A helical minibinder against a bacterial pyrophosphokinase

The starting design was a 91-residue minibinder that laid its second and third helices against bacterial 2-amino-4-hydroxy-6-hydroxymethyldihydropteridine pyrophosphokinase, an enzyme of folate synthesis. All structures and outcomes described here were predicted by computer, and binding was never measured.

Target sequence: MSDAHVDAFIAVGSNIEPERNVARALQFLQQQVRVAASSTFYWTTPVGRLDQPRFLNGVWRVETCLSPSSLKFDVLRDIESKLGRVRTMDKYAPRTIDLDVLLHGRVVLSDPDLQIPDPDIRERPFIVVPLLELAPDLTMPDTGEPIAALVDNRTWARLEPAEAVTERLRQTLARPRTLSSEP

Starting design: DEELEKIDKAIGKEFKKVLKRVEKQLKKLSPDSPASQYFAKLVKFAKDYEKMIAETGDKDEKKELKREKRELLYVFIEAGKIFIAKMEAAE

Modelled complex:
Amino acid sequence: MSDAHVDAFIAVGSNIEPERNVARALQFLQQQVRVAASSTFYWTTPVGRLDQPRFLNGVWRVETCLSPSSLKFDVLRDIESKLGRVRTMDKYAPRTIDLDVLLHGRVVLSDPDLQIPDPDIRERPFIVVPLLELAPDLTMPDTGEPIAALVDNRTWARLEPAEAVTERLRQTLARPRTLSSEP
Amino acid sequence: DEELEKIDKAIGKEFKKVLKRVEKQLKKLSPDSPASQYFAKLVKFAKDYEKMIAETGDKDEKKELKREKRELLYVFIEAGKIFIAKMEAAE
Repeated sequence: MSDAHVDAFIAVGSNIEPERNVARALQFLQQQVRVAASSTFYWTTPVGRLDQPRFLNGVWRVETCLSPSSLKFDVLRDIESKLGRVRTMDKYAPRTIDLDVLLHGRVVLSDPDLQIPDPDIRERPFIVVPLLELAPDLTMPDTGEPIAALVDNRTWARLEPAEAVTERLRQTLARPRTLSSEP
Repeated sequence: DEELEKIDKAIGKEFKKVLKRVEKQLKKLSPDSPASQYFAKLVKFAKDYEKMIAETGDKDEKKELKREKRELLYVFIEAGKIFIAKMEAAE
């Protein structure tokens, strides 16, 4: 295990009890990696089925020495399992939690089970907007293109900030280590 | 409508304060840096929304454009605060 830490960016989504499940996902993640920052979270409309509950979407920046594979398969999938994620034939079905690796340092992977950079960076405003909120200097590790070049003047449409949820998540990140000692 | 105007005024004031601090930090970077380009792009979009709001006569469209502008300004403020904190920590 390397002592060198890199920044990794985790996409987070939920439309089953999303405020509860996102908060619990953060608590589980913090037990395994340092979560350094949270983007604003947004209410968004599900792709493909307008009659489903809205998604809550955001991005977390973590600092980690875990490989991309360990982060995705040993940490993120374990959290999804603990939160009762049920996989169905309906690819648009509601989900308790989705956790994906968007970027991991400057790694480029083209494995069908783990693509980094995640293609959704180029395709989803609810991915690229919170990502750039945390790191406006980022470039795509495969092409060198600034990620900021992906936004246009209508990218912000239909992204509704979830201010109260965002504040609670950031307060969770800000808890001092003194929780392990007397106040 | 009066509540939304008060909210918009407060957000606009906060945006201007954060923008001033962001611009100060951006002077430490190349104007061609991705961060400089991103923040400049967001400011341009905010100005574009002001223009579209002023030009539309449709009340429902104007209300939606104001909502989108609020969303953009919230994102700018939060991204700016994170950026400022990062730049100040790096000294």

On binder helix 2, P34, A35, Y38 and F39 gathered around the target loop containing P136 and D137. Binder K41 hydrogen bonded to the target backbone, while binder L42, F45, L72 and V75 surrounded target W156. Farther along helix 3, binder E78, A79 and I82 lay against target E133. Each variant was made from the working design, meaning the best one so far, and compared with it.

The first swap, E78L, replaced a binder glutamate that formed a salt bridge with target R170 but also lay against the like-charged target E133. It was predicted to be very harmful. The binder could no longer be placed reliably on the target, perhaps because a purely hydrophobic side chain suited this charged patch poorly.

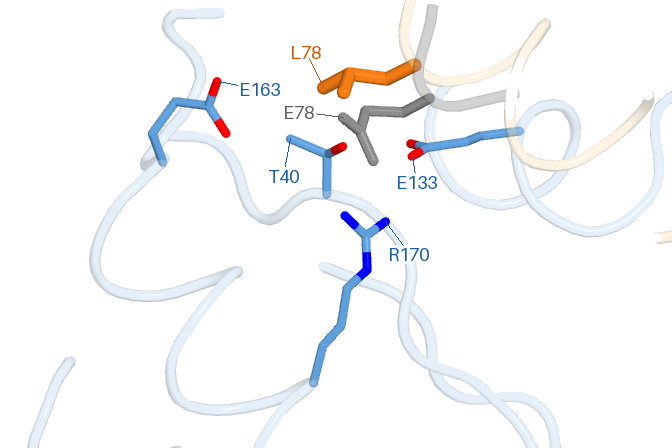
Binder swap E78L near target E133 and R170, with the old side chain gray, the new one orange and target residues blue. Dashes in these pictures mark polar contacts in a single prediction; the text goes by what most predictions agree on, which may be fewer bonds.

F83V shrank a helix 3 phenylalanine that only grazed target P136. The swap was predicted to be harmful. Valine did settle against P136, but binder E78 lost its packing against target E133. These small shifts did not clearly explain the result.

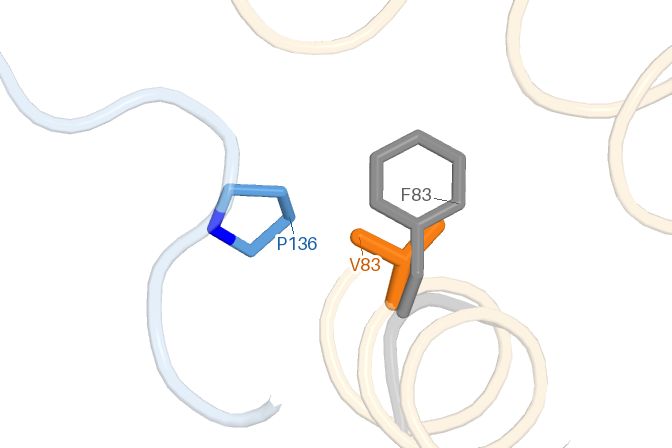
Binder swap F83V beside target P136.

K86R changed a helix 3 lysine that had no lasting contact with the target. This was predicted to be helpful, and the variant became the working design. Arginine formed a hydrogen bond to the backbone of target L134, suggesting that its longer reach and broad guanidinium group supplied an anchor at the edge of the site.

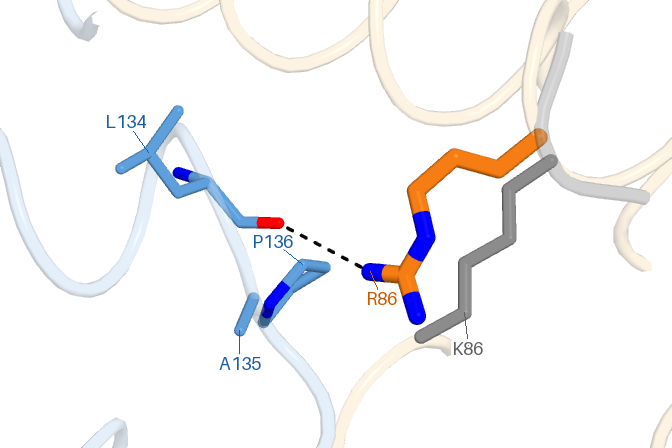
Binder swap K86R with target L134, A135 and P136.

In F45A, helix 2 gave up a ring that rested on target D152, N153 and W156. The change was predicted to be harmless but brought no gain, and it was not kept. Alanine touched only W156, while binder Y38 gained a hydrogen bond to that tryptophan and binder E68 a salt bridge to target R154. These additions may have offset the lost packing.

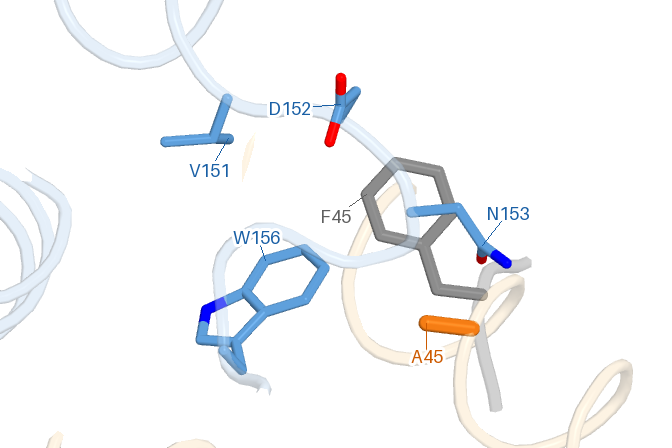
Binder swap F45A with target D152, N153 and W156.

K41V replaced the helix 2 lysine that hydrogen bonded to the backbone of target A148 and V151. The predicted effect was severely harmful, leaving no dependable model of the complex. Valine is short and has no side-chain donor, so it presumably could not hold this loop as lysine had.

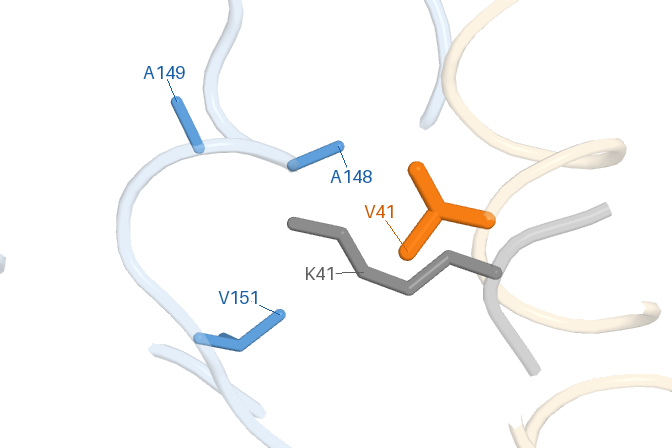
Binder swap K41V near target A148, A149 and V151.

Another variant paired K41R, at that same lysine, with Y74T, at a helix 3 tyrosine lying on target T40, P161 and E163. Together they were predicted to be very harmful. Arginine kept the backbone bond to target V151 but not to A148, and threonine reached only target P161. Either loss could have mattered, and their effects could not be separated.

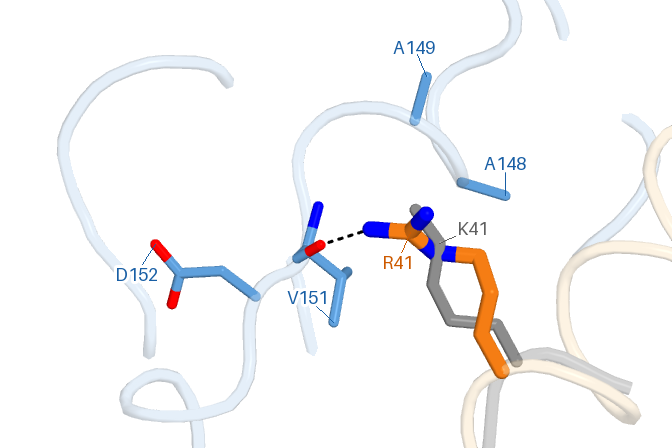
Binder swap K41R near target A148, V151 and D152.

L72F put an aromatic ring in place of a helix 3 leucine that touched target W156. It was predicted to be harmful. Phenylalanine still met W156, but binder V75 came away from target V129. The larger side chain may have disturbed neighboring packing without finding a new partner.

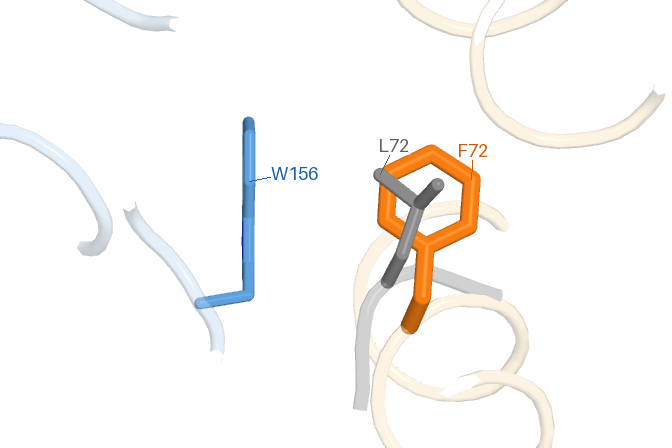
Binder swap L72F beside target W156.

A35I enlarged a helix 2 alanine seated against target P136. In the prediction this was strongly harmful, even though isoleucine touched both P136 and D137 of the target and made a backbone hydrogen bond to D137. Binder Y38 lost target P136, and target T40 traded its contact with binder Y74 for packing and a hydrogen bond with binder E78. Such distant changes suggested that the added bulk shifted the whole binder.

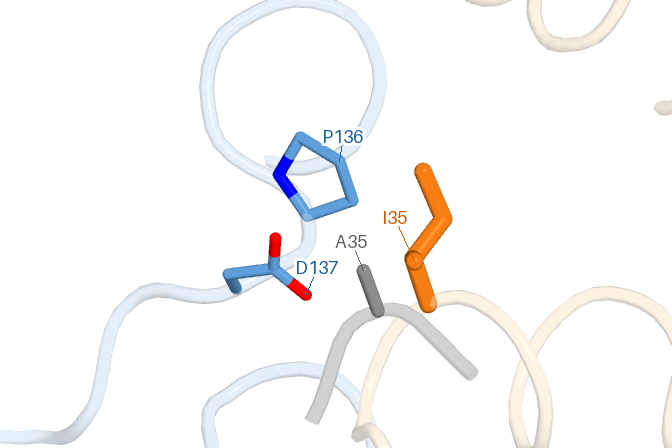
Binder swap A35I with target P136 and D137.

Y38F removed only the hydroxyl from a helix 2 tyrosine nestled among target L132, P136 and A148. The swap was predicted to be very harmful. The ring kept those partners, but binder A35 lost target P136 and binder V75 lost target Y42. The hydroxyl may have helped to seat the binder, although its bond to target W156 had appeared only in the F45A variant, so the cause remained uncertain.

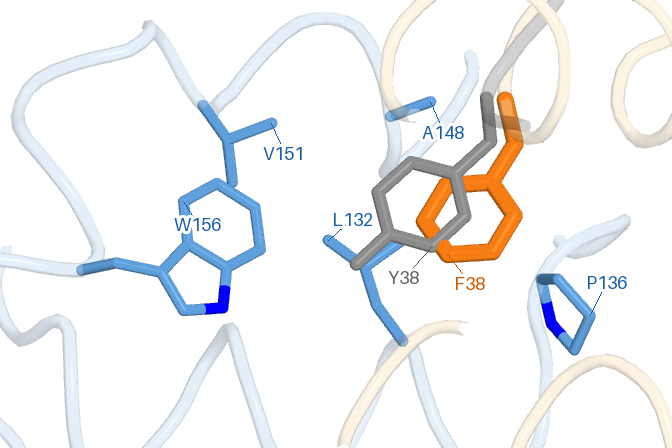
Binder swap Y38F among target L132, P136, A148 and W156.

E71D and E78D together shortened two helix 3 glutamates, the first touching target L159 and the second target E133 and R170. The pair was predicted to be severely harmful, and no trustworthy binding arrangement emerged. Since charge was preserved, shorter reach or aspartate's weaker preference for helices was a plausible cause, at either position.

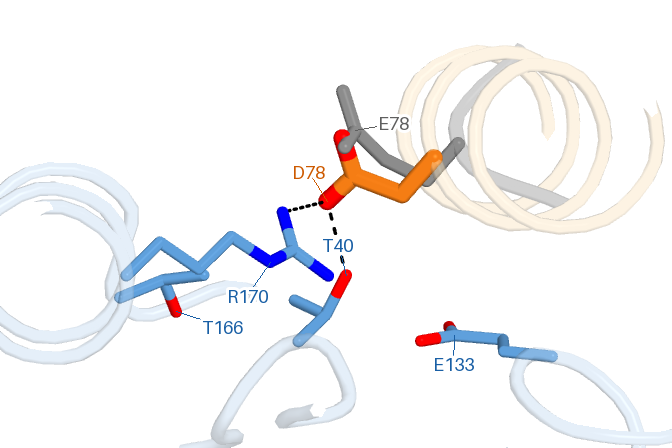
Binder swap E78D near target T40, E133 and R170.

A79L placed a larger side chain where a helix 3 alanine met target E133. Its predicted effect was very harmful. The binder no longer adopted a well-defined position, probably because the two helices approached too closely here to admit leucine.

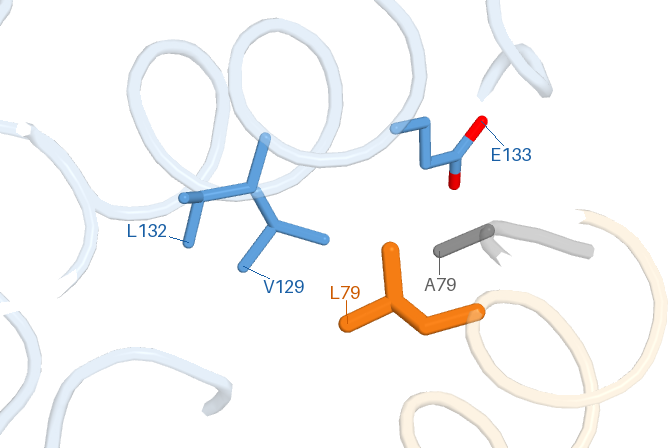
Binder swap A79L with target V129, L132 and E133.

P34Y exchanged a helix 2 proline that lay against target D137 and P146. This was predicted to be strongly harmful. Tyrosine kept both partners, added target T139 and made a backbone hydrogen bond to D137, but binder Y38 lost target P136. As with A35I, extra local contacts seemed to come at the expense of the neighboring fit.

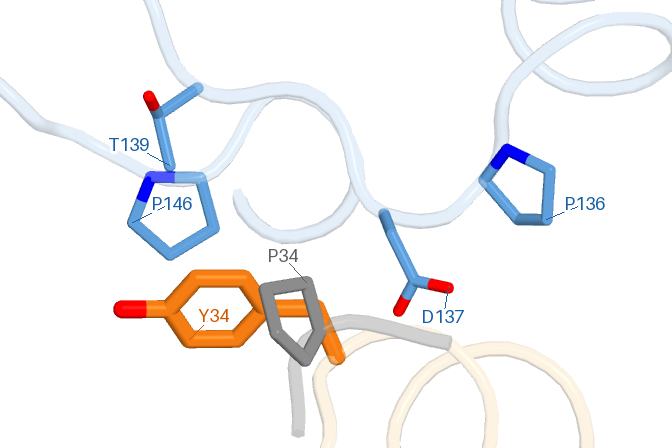
Binder swap P34Y with target D137, T139 and P146.

E78K reversed the binder charge facing target E133 and R170, while R86I in the same variant replaced the arginine bonded to the backbone of target L134. The combination was predicted to be very harmful and gave no reliable complex. Lysine may have been repelled by R170, and isoleucine could not supply arginine's hydrogen bond, but neither swap could be blamed alone.

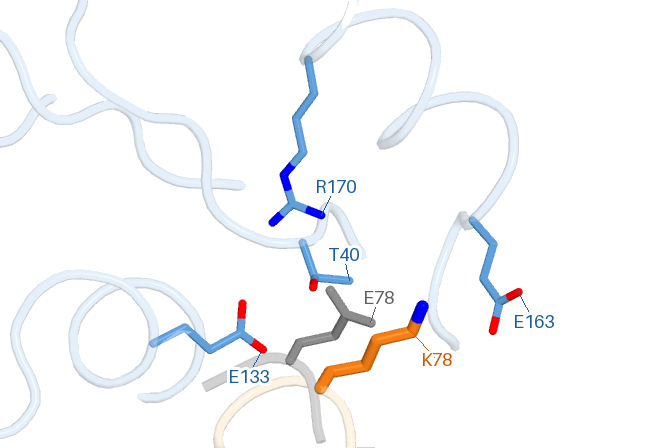
Binder swap E78K near target E133, E163 and R170.

F45Y added a hydroxyl to the helix 2 ring that covered target D152, N153 and W156. Predicted to be helpful, it joined K86R in the working design. Tyrosine had the same partners, and binder V75 lost its contact with W156, so the contacts did not account for the gain. A more polar ring may have better suited the target's aspartate and asparagine.

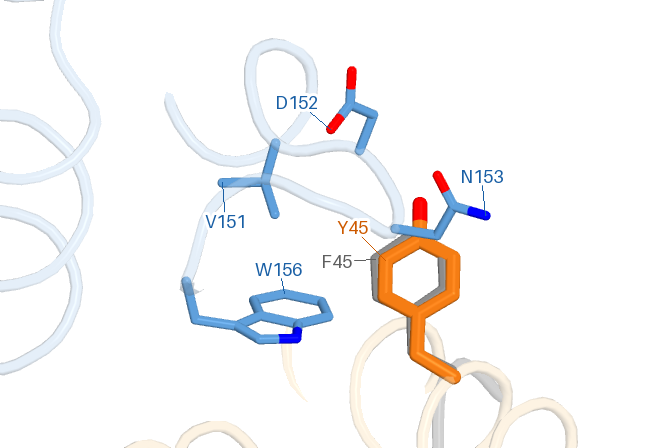
Binder swap F45Y with target D152, N153 and W156.

E68L replaced a helix 3 glutamate that only brushed target W156. It was predicted to be harmless, with no clear benefit, and was not carried forward. Leucine rested on target A157, binder R67 bonded to that residue's backbone, and binder V75 regained target W156. These additions, mostly at the rim, apparently counted for little.

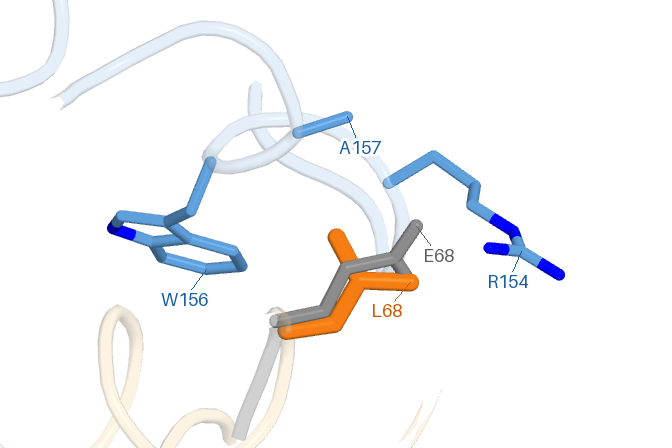
Binder swap E68L near target R154, W156 and A157.

Y45K and E71L were then combined, changing the binder tyrosine on target D152, N153 and W156 and a helix 3 glutamate that by now only skimmed target W156 through E160. The pair was predicted to be neutral, so the working design stood. Lysine lost D152 but kept W156 and hydrogen bonded to N153. Leucine met target W156, L159 and P161, and binder R67 bonded to the backbone of target A157. Gains and losses may have cancelled.

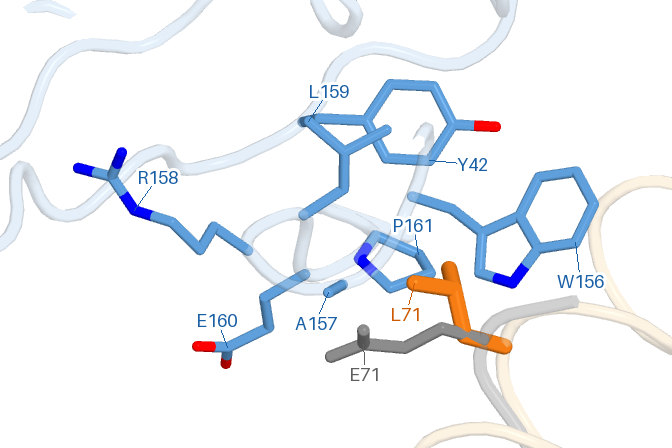
Binder swap E71L with target W156, L159 and P161.

E78Q and I82V came together on helix 3, where the glutamate faced target E133 and R170 and the isoleucine lay on target E133 and L134. The variant was predicted to be helpful, and both swaps were kept. Glutamine stayed against E133, giving up the salt bridge along with the like-charge pairing, and valine retained isoleucine's partners. Relief of repulsion by a polar side chain of unchanged length was a plausible reason, although neither swap was tested alone.

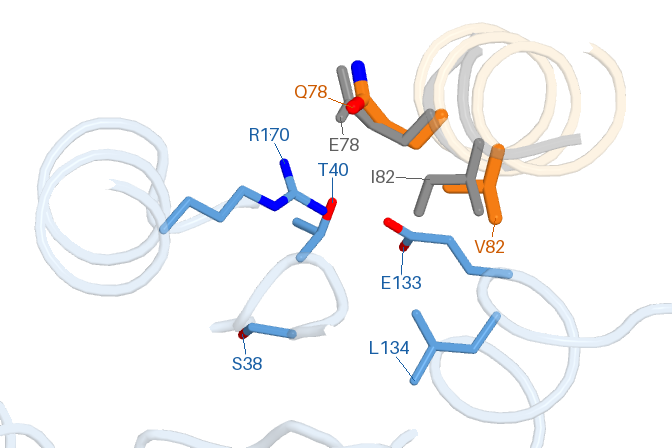
Binder swaps E78Q and I82V with target E133, L134 and R170.

That variant was the best overall. It carried F45Y, E78Q, I82V and K86R, had a confidently modelled interface, and was predicted to be far better than the starting design.

Final design: DEELEKIDKAIGKEFKKVLKRVEKQLKKLSPDSPASQYFAKLVKYAKDYEKMIAETGDKDEKKELKREKRELLYVFIQAGKVFIARMEAAE

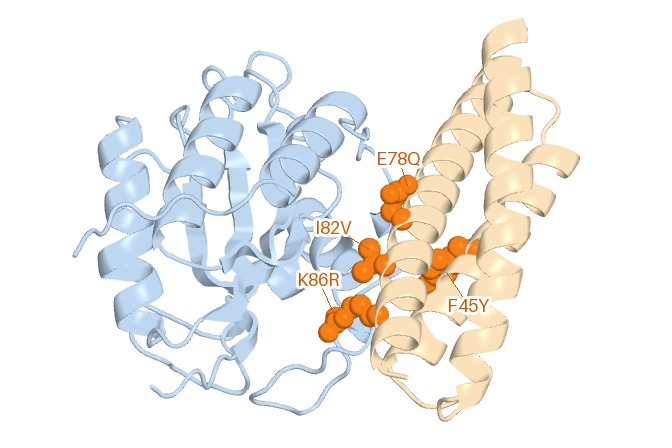
The final complex, with the target pale blue, the binder pale orange and side chains that differ from the start as orange spheres.

On binder helix 2, the predictions favored compact P34 and A35 against target P136 and D137, tyrosine at 38 among target L132, P136 and A148, and lysine at 41 reaching the backbone of target A148 and V151. Target W156 was covered by binder L42, Y45, L72 and V75. Leucine was preferred to phenylalanine at 72, whereas position 45 was tolerant and did best with tyrosine.

Elsewhere on helix 3, the favored design kept Y74 over target P161 and a small A79 against target E133, with neutral, polar Q78 accompanied by V82. Phenylalanine was preferred to valine at binder position 83, and arginine to lysine at 86, although the arginine's bond to target L134 was not among the final model's main contacts. The predictions argued against added bulk at binder positions 34, 35, 72 and 79, against removing the hydroxyl at 38, and against the hydrophobic replacements tried at 41 and 78. They rewarded modest changes that preserved the binder's seating more than changes that merely added contacts.